# A helical minibinder at the surface of PurQ

The target was PurQ from Alkaliphilus metalliredigens, a subunit of the purine biosynthesis enzyme phosphoribosylformylglycinamidine synthase. Its site spanned helices, strands and loops, mixing aromatic and aliphatic patches with charged side chains and accessible backbone.

Target sequence: MRFGIVVFPGSNCDIDCYYVLKDELQQEVEYIWHEEELKEGFDCIILPGGFSYGDYLRCGAVAQFSKVMEGVKVYAHAGGLVVGICNGFQILTEAGLLPGALVRNKGLKFICDTTPLKVTEANSPFTNQYQKGEVIQIPIAHGEGNYVVDEVTLAEMKTKGQILFTYGENPNGSTGDIAGICNEGKNVMGLMPHPERASEALLGNVDGKKFFQSIMHYLEGGKNND

The starting binder had 88 residues and four helices: MRKNLTPEEREELREKIDEFHKKNRKFLEGEMTKEEFRKLRAEEEELFAEEILDLTEEDFADLFGYSLEEYEKQMAYSKKRYERLLNR

In silico complex, binder last:
């Protein structure tokens, strides 16, 4: 499968995504500079995190003005798979591809830890290798991981199975303990934990590997069916 | 709290950003080891933490090639949306 990893200025988690997909999972992987147009032929696009612009409002500008994002919006609306990790999740909410917003952590501090997550929906392109109710350990590293969404939208998301991961111990004040969501079409997802940092056995944690394997399994099933 | 950069300071910072872009392109072309690239990314992250975080919005928009007018409109839109969500 062919993965595109967007590179934003100042990011460093793009490297972890690249080597998990390339070295651990033996996939075709390309970097995409944020000032370039999105090429055709990707099976999945990843917006990584690991950067700070100092102000969460600046992600709105990145979402609006980065040249690659015009192509990402078209790709997502056409049913292409898009994943936003940490800052990438924030960019997707600002681009209107996911509901809600990410704001400063409750308590106003940067959190760097490994935290228990619960898989709340396993019937998605991003979670099909997990079991519903499974508890996994995934690293977090953020100052603005507090997910907020209005009550009507939250109720709709619950009904439509759009909440994919929840925190076992909510570290940041996120609405409904939400750690990761998808859109209604289930082709765009965002999460605050870093599965790319829990995907190598030498690092002692592989709970994030199933995330990328879920995407691969979904894409392989699509090839076989059509 | 913050002051706009002088034209000279802005050009120096732009040159640093451009140099990191060139080095990132060398990695994409296979000219660096994985370890060298991790070090490069860590250095770029440090530049952002030390010099980009505290920029005025005027300097940020200029360095990233945004129209200041459109940038300020986008920020105002995002701020209003966040206030609505936080207030219910």
């Amino acid at each position: 499968m062919r993965f595109g990893i967007v590179v934003f200025p100042g990011s460093n988690c793009d490297i972890d995504c690249y080597y998990v997909l390339k070295d651990e999972l033996q996939q075709e992987v390309e970097y995409i500079w944020h000032e370039e147009e999105l090429k055709e032929g990707f099976d999945c696009i990843i917006l990584p995190g690991g950067f700070s612009y100092g102000d969460y409002l600046r992600c709105g500008a990145v979402a609006q003005f980065s040249k690659v994002m015009e192509g990402v919006k078209v790709y997502a609306h056409a049913g292409g798979l898009v994943v936003g990790i940490c800052n990438g999740f924030q960019i997707l909410t600002e681009a209107g591809l996911l509901p809600g917003a990410l704001v400063r952590n409750k308590g106003l501090k940067f959190i760097c830890d490994t935290t228990p997550l619960k898989v709340t929906e396993a019937n998605s392109p991003f979670t099909n290798q997990y079991q519903k109710g499974e508890v996994i350990q995934i690293p977090i590293a953020h100052g603005e991981g507090n997910y907020v969404v209005d009550e009507v939208t939250l109720a709709e998301m619950k009904t439509k199975g759009q909440i994919l991961f929840t925190y076992g111990e909510n570290p940041n004040g996120s609405t409904g303990d939400i750690a990761g969501i998808c859109n209604e079409g289930k082709n765009v997802m965002g999460l605050m934990p870093h599965p790319e940092r829990a995907s190598e056995a030498l690092l002692g944690n592989v709970d994030g590997k199933k995330f990328f394997q879920s995407i691969m399994h979904y894409l392989e099933g699509g090839k076989n069916n059509d | 709290m913050r002051k706009n950069l002088t034209p000279e300071e802005r050009e120096e910072l732009r040159e640093k950003i451009d140099e990191f872009h060139k080095k990132n392109r060398k990695f994409l072309e296979g000219e660096m080891t994985k370890e060298e690239f991790r070090k490069l990314r860590a250095e770029e992250e440090e530049l952002f933490a030390e010099e980009i975080l505290d920029l005025t919005e005027e300097d940020f928009a200029d360095l990233f090639g945004y129209s200041l007018e459109e940038y300020e409109k986008q920020m105002a839109y995002s701020k209003k949306r966040y206030e609505r969500l936080l207030n219910r």

All structures and outcomes here were computed by a structure prediction model rather than measured, so real binding may differ. Each step edited the best binder so far, called the parent sequence, and was compared with it.

## Polar contacts across the site

Step 1 tried E57->Y/M75->L/S78->Y, which ranked far worse. In the parent sequence, E57 formed a salt bridge with target R58, M75 rested against target L57, and S78 hydrogen-bonded to target E94. The variant could not be placed reliably. Bulky rings at two polar contacts may have been disruptive, but no single edit could be blamed.

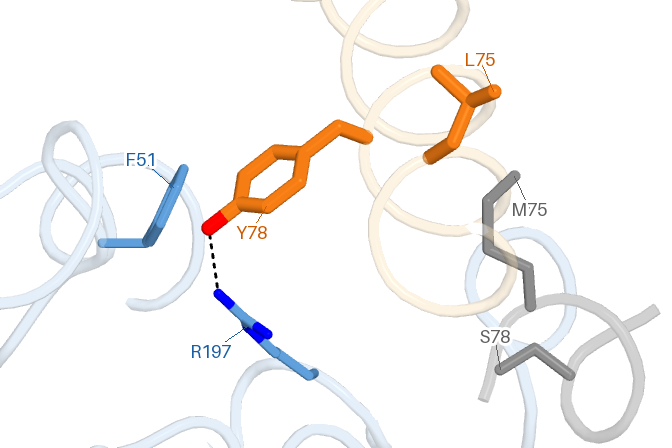
S78->Y and M75->L with target F51 and R197, the old binder overlaid on the new pose, with old side chains gray, new ones orange and target residues blue. Here and below, any dashes link polar atoms that lie close in one sampled model; a bond that most other predictions lack is treated as absent in the text.

With H21->N/F37->Y/R41->Q in step 2, the modelled interaction got stronger, and this became the parent sequence. Binder Y37 kept the ring's packing against target I15 and added a hydrogen bond to target D14. Binder Q41 replaced arginine's salt bridge to that aspartate with a hydrogen bond, while still contacting target N12 and the S11 backbone. Binder N21, like the histidine, touched target W33. Neutral donors around target D14 plausibly helped, although the edits were not tested separately.

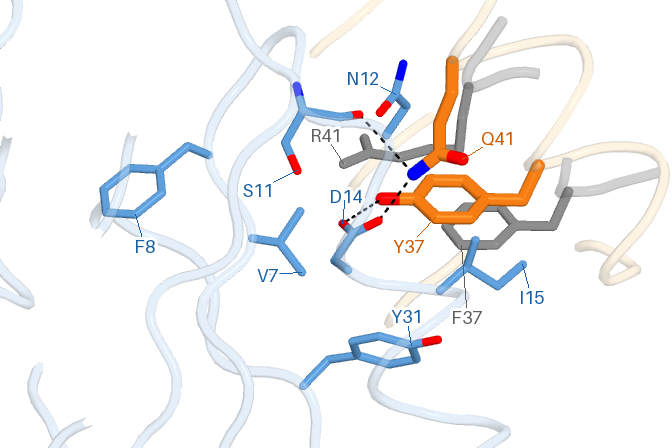
R41->Q and F37->Y with target S11, N12, D14 and I15.

Step 3, L55->D/F60->E, came out far behind in the prediction, with no dependable pose. Binder L55 had hydrogen-bonded to target R58 through its backbone, and binder F60 had lain against target Y53 and R58. Acids can look attractive beside an arginine, but here they probably cost hydrophobic packing that charge could not replace.

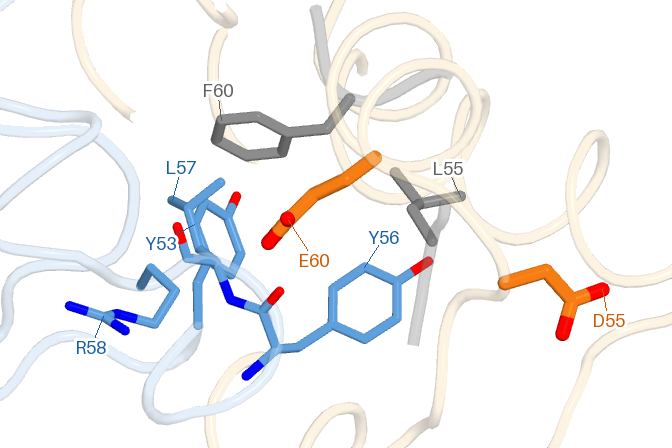
F60->E and L55->D with target Y53, Y56, L57 and R58.

## The central surface around target F51, R58 and F65

Step 4 introduced F48->L/E57->D/Q74->I and ranked far worse. Binder F48 had covered target P9, G10 and Y53, whereas leucine met target G10 and F51. Binder D57 preserved the salt bridge to target R58. Binder Q74 had reached target G60, Q64 and F65, while isoleucine touched target A61 and F65. Backbone hydrogen bonds from binder I52 and L53 to target R58 also disappeared, suggesting that the combination disturbed the central fit.

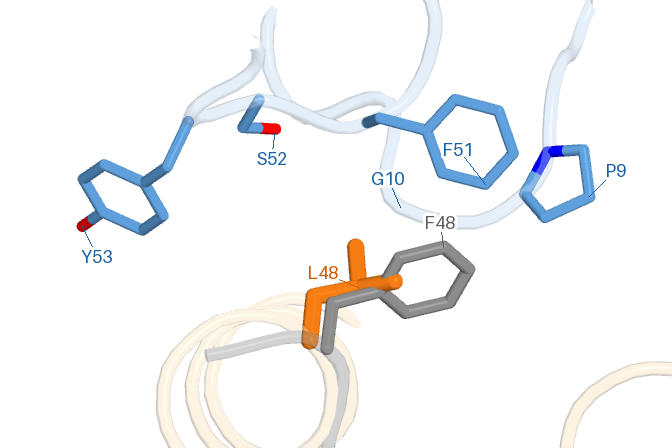
F48->L with target P9, G10, F51 and Y53.

After Y66->F/Q74->I in step 5, the modelled interaction got weaker. Without its hydroxyl, the ring at binder position 66 contacted target V62 instead of A61 and F65. Binder I74 again gave up target G60 and Q64. Two setbacks sharing this edit hinted that branched isoleucine fitted less well than the longer glutamine, though neither isolated it.

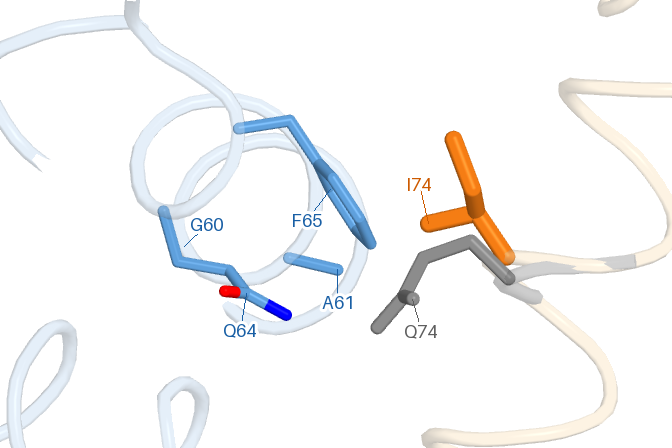
Q74->I with target G60, A61, Q64 and F65.

Step 6 made E57->D alone and ranked about level, so the parent sequence stayed. The shorter acid still formed the salt bridge with target R58. Either length apparently served, making this edit an unlikely sole cause of the drop in step 4.

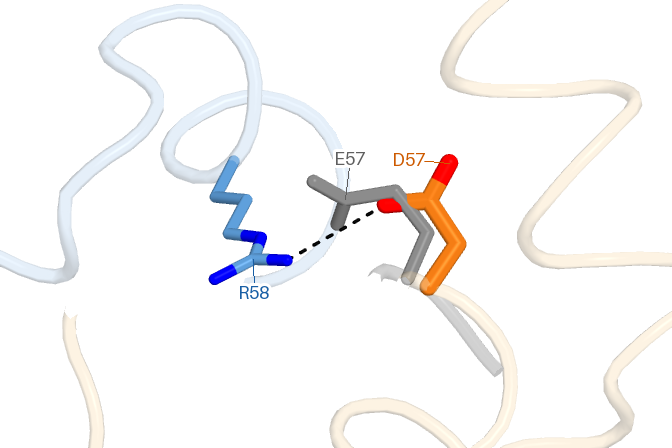
E57->D with target R58.

N24->I/F48->L, in step 7, came out ahead in the prediction and was carried forward. Binder I24 contacted target W33 as asparagine had, but offered the indole a more hydrophobic partner. Binder L48 left target P9, G10 and Y53 for F51. Binder A49 also reached target F51, and binder L28 gained target V7. This nonpolar packing may have outweighed the hydrogen bonds lost to target N12 and E94. Leucine 48 had also appeared in step 4, a reminder that a losing combination can contain a usable edit.

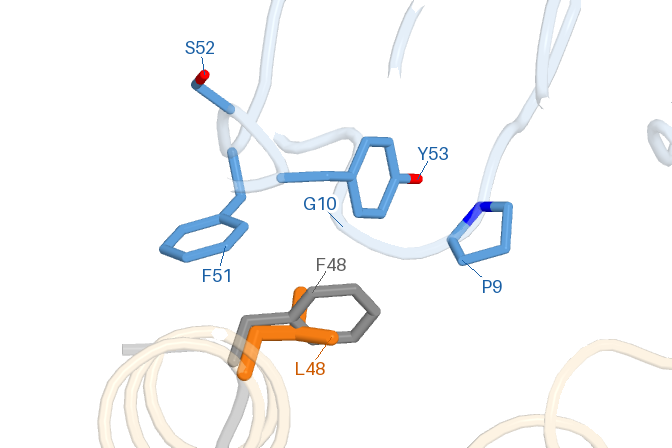
F48->L with target P9, G10, F51, S52 and Y53.

## Helix 4 and the middle of the interface

Step 8 reversed a charge with R81->E, and the modelled interaction got much weaker. Binder R81 had formed a salt bridge with target E94 and a hydrogen bond to the target G100 backbone. Glutamate held no steady contact, and binder Y82 also lost its hydrogen bond to target E94. This lone edit pointed to a preference for a positive hydrogen-bond donor beside the target's acid.

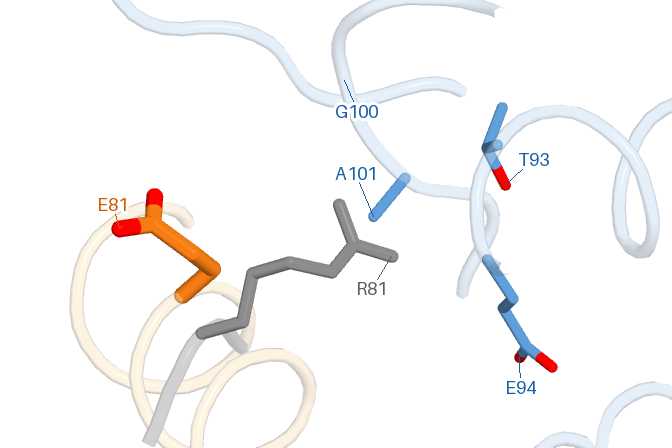
R81->E with target T93, E94, G100 and A101.

In step 9, I24->N/S78->N/L85->F ranked far worse. In the parent sequence, I24 had touched target W33, S78 target Y56, and L85 target G100, V148 and V149. The variant had no trustworthy placement, so its contacts could not explain the result. Restoring a polar residue at position 24 or crowding helix 4 might each have contributed.

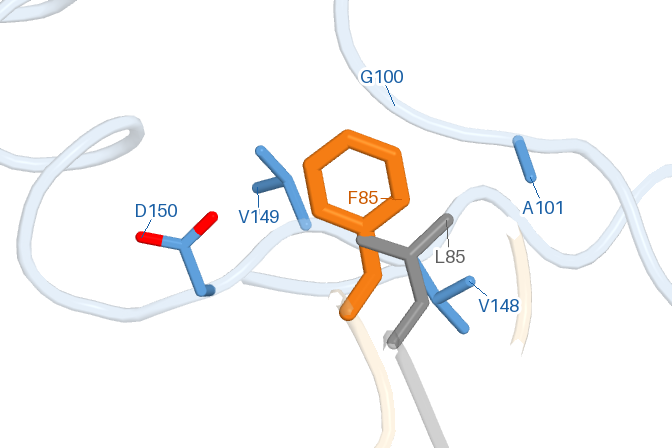
L85->F with target G100, A101, V148 and V149.

Step 10 combined A49->L/I52->W/Y66->M and fell far behind in the prediction. Binder L49 lost alanine's contact with target F51. Binder W52 only grazed target D55, without the earlier backbone hydrogen bond to target R58. Binder M66 kept target F65 but exchanged A61 for V62. Contacts also changed in helix 1, suggesting that the added bulk on helix 2 had shifted the binder.

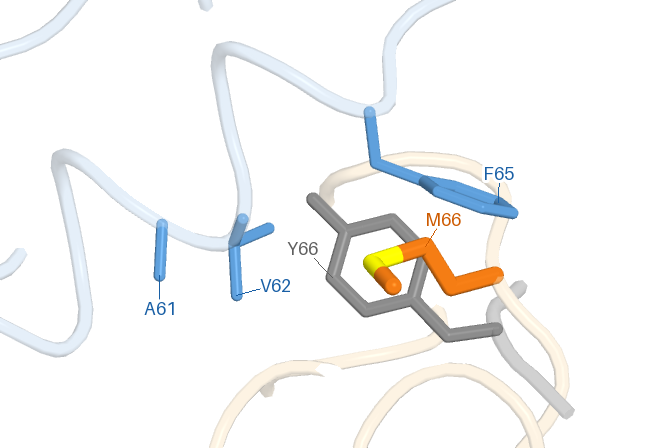
Y66->M with target A61, V62 and F65.

## Helices 1 and 2 beside target D14 and W33

The modelled interaction with Q41->H/K79->F, in step 11, got much weaker, and no reliable pose emerged. Binder Q41 had hydrogen-bonded to target D14 and the S11 backbone, while binder K79 had leaned on target L57. Rigid rings may have been unable to follow the paths of these flexible side chains.

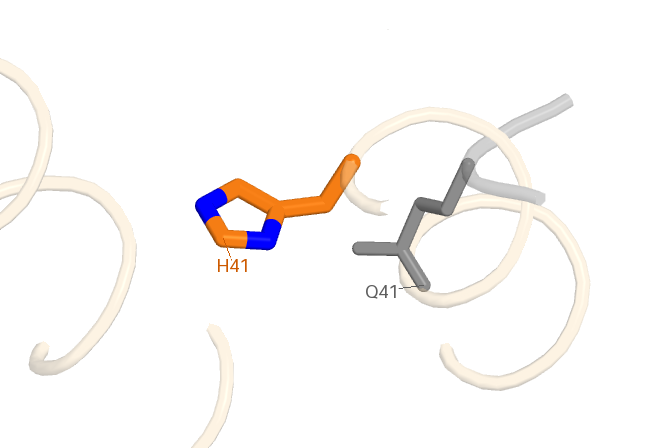
Q41->H with the old binder overlaid on the new pose and no target residue near enough to draw.

Step 12, L28->M/K34->I, left the ranking essentially unchanged and was not kept. Binder M28 retained leucine's contacts with target V7, Y31 and W33 and added target I32. Binder I34 met target I15 and Y19, just as lysine had. Both positions seemed to accept another source of nonpolar surface, and the added contacts brought no clear benefit.

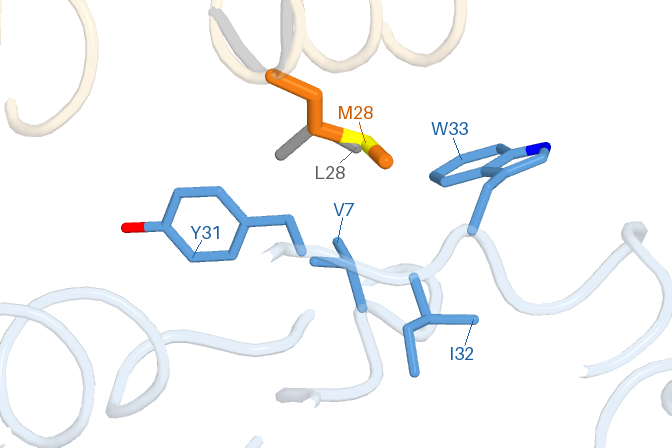
L28->M with target V7, Y31, I32 and W33.

Step 13 brought Y37->V/Q41->V/A49->N, which ranked far worse and left the binder's placement uncertain. Valine side chains could not supply the hydrogen bonds that binder Y37 and Q41 had made to target D14, and asparagine put a polar group where binder A49 had met target F51. Any of these changes could have mattered, as could valine's modest tendency to form helices.

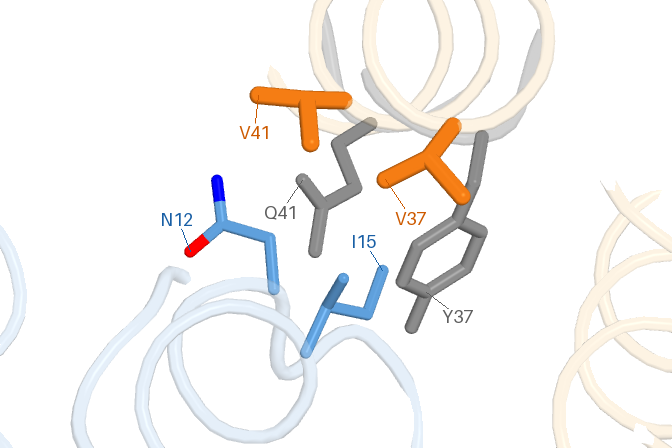
Q41->V and Y37->V with target N12 and I15, the old binder overlaid on the new pose.

## The patch around target Y56 and V103

Q41->T/E44->S/Y82->M came out slightly behind in step 14. Binder T41 still touched target N12 but lost glutamine's hydrogen bonds, and binder S44 only brushed target G10, whose backbone glutamate had bonded to. Binder M82 kept target Y56, A101 and V103 while losing tyrosine's hydrogen bonds to target E94 and the L102 backbone. A regained hydrogen bond from binder E45 to target N12 may have softened these losses.

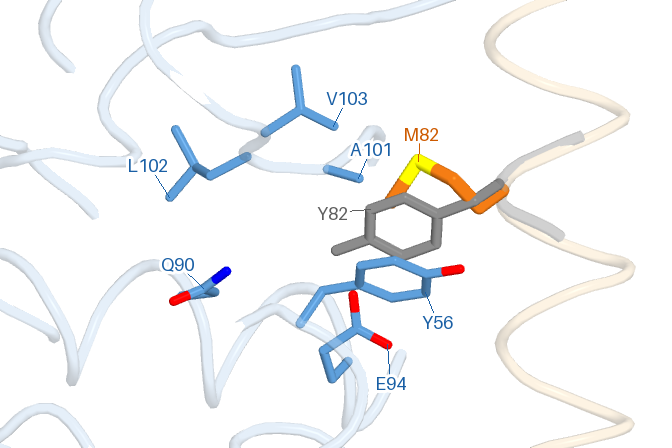
Y82->M with target Y56, E94, A101, L102 and V103.

Step 15 made Y82->L alone, ranked slightly better and was kept. Leucine stayed against target Y56 and V103, giving up tyrosine's hydrogen bonds and its packing with target E94 and A101. Meanwhile, binder S78 regained its hydrogen bond to target E94, and binder L85 reached target A101. A compact hydrophobic residue apparently sufficed when neighbours took over those partners.

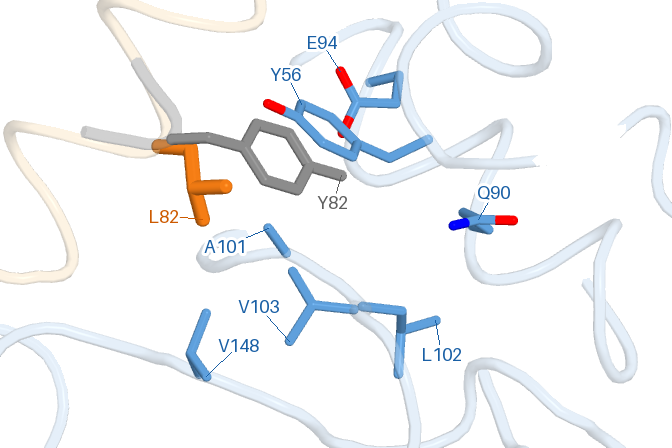
Y82->L with target Y56, E94, A101 and V103.

## What the target wants from a binder

The best design came from step 15 and carried H21->N/N24->I/F37->Y/R41->Q/F48->L/Y82->L. It ranked far better than the start, and its interface was predicted with confidence.

Final sequence: MRKNLTPEEREELREKIDEFNKKIRKFLEGEMTKEEYRKLQAEEEELLAEEILDLTEEDFADLFGYSLEEYEKQMAYSKKRLERLLNR

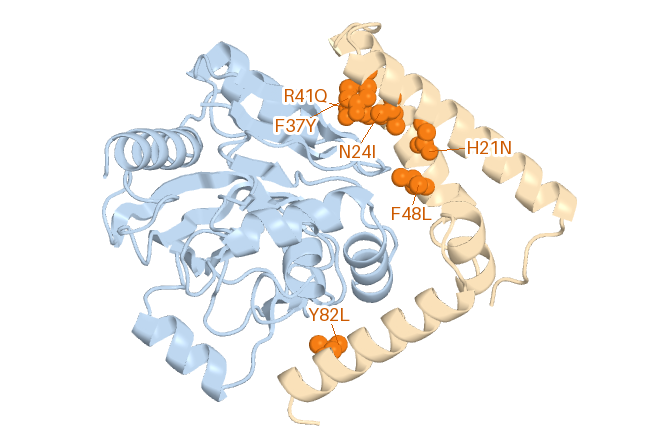
The whole final complex, with the target pale blue, the binder pale orange and side chains that differ from the start as orange spheres.

Along helices 1 and 2, the predictions favored aliphatic side chains at binder positions 24 and 28 against target W33, and leucine 48 with a small alanine 49 against target F51. They also favored tyrosine 37 and glutamine 41 as hydrogen-bond donors to target D14. These preferences rested on grouped edits, so individual contributions remained uncertain.

In the centre, the favored designs surrounded target R58 with backbone hydrogen bonds from binder positions 52, 53 and 55, an acid of either length at 57 and phenylalanine at 60. They kept binder Y66 and Q74 beside target F65. Farther along helix 4, single edits strongly supported arginine over glutamate at 81, facing target E94, and slightly supported leucine over tyrosine at 82, facing target Y56 and V103.

The clearest thing to avoid in the predictions was an acid at binder position 81. With less certainty, they disfavored combinations containing acids at 55 and 60, isoleucine at 74, valines at 37 and 41, or bulkier residues at 49, 52, 78, 79 and 85.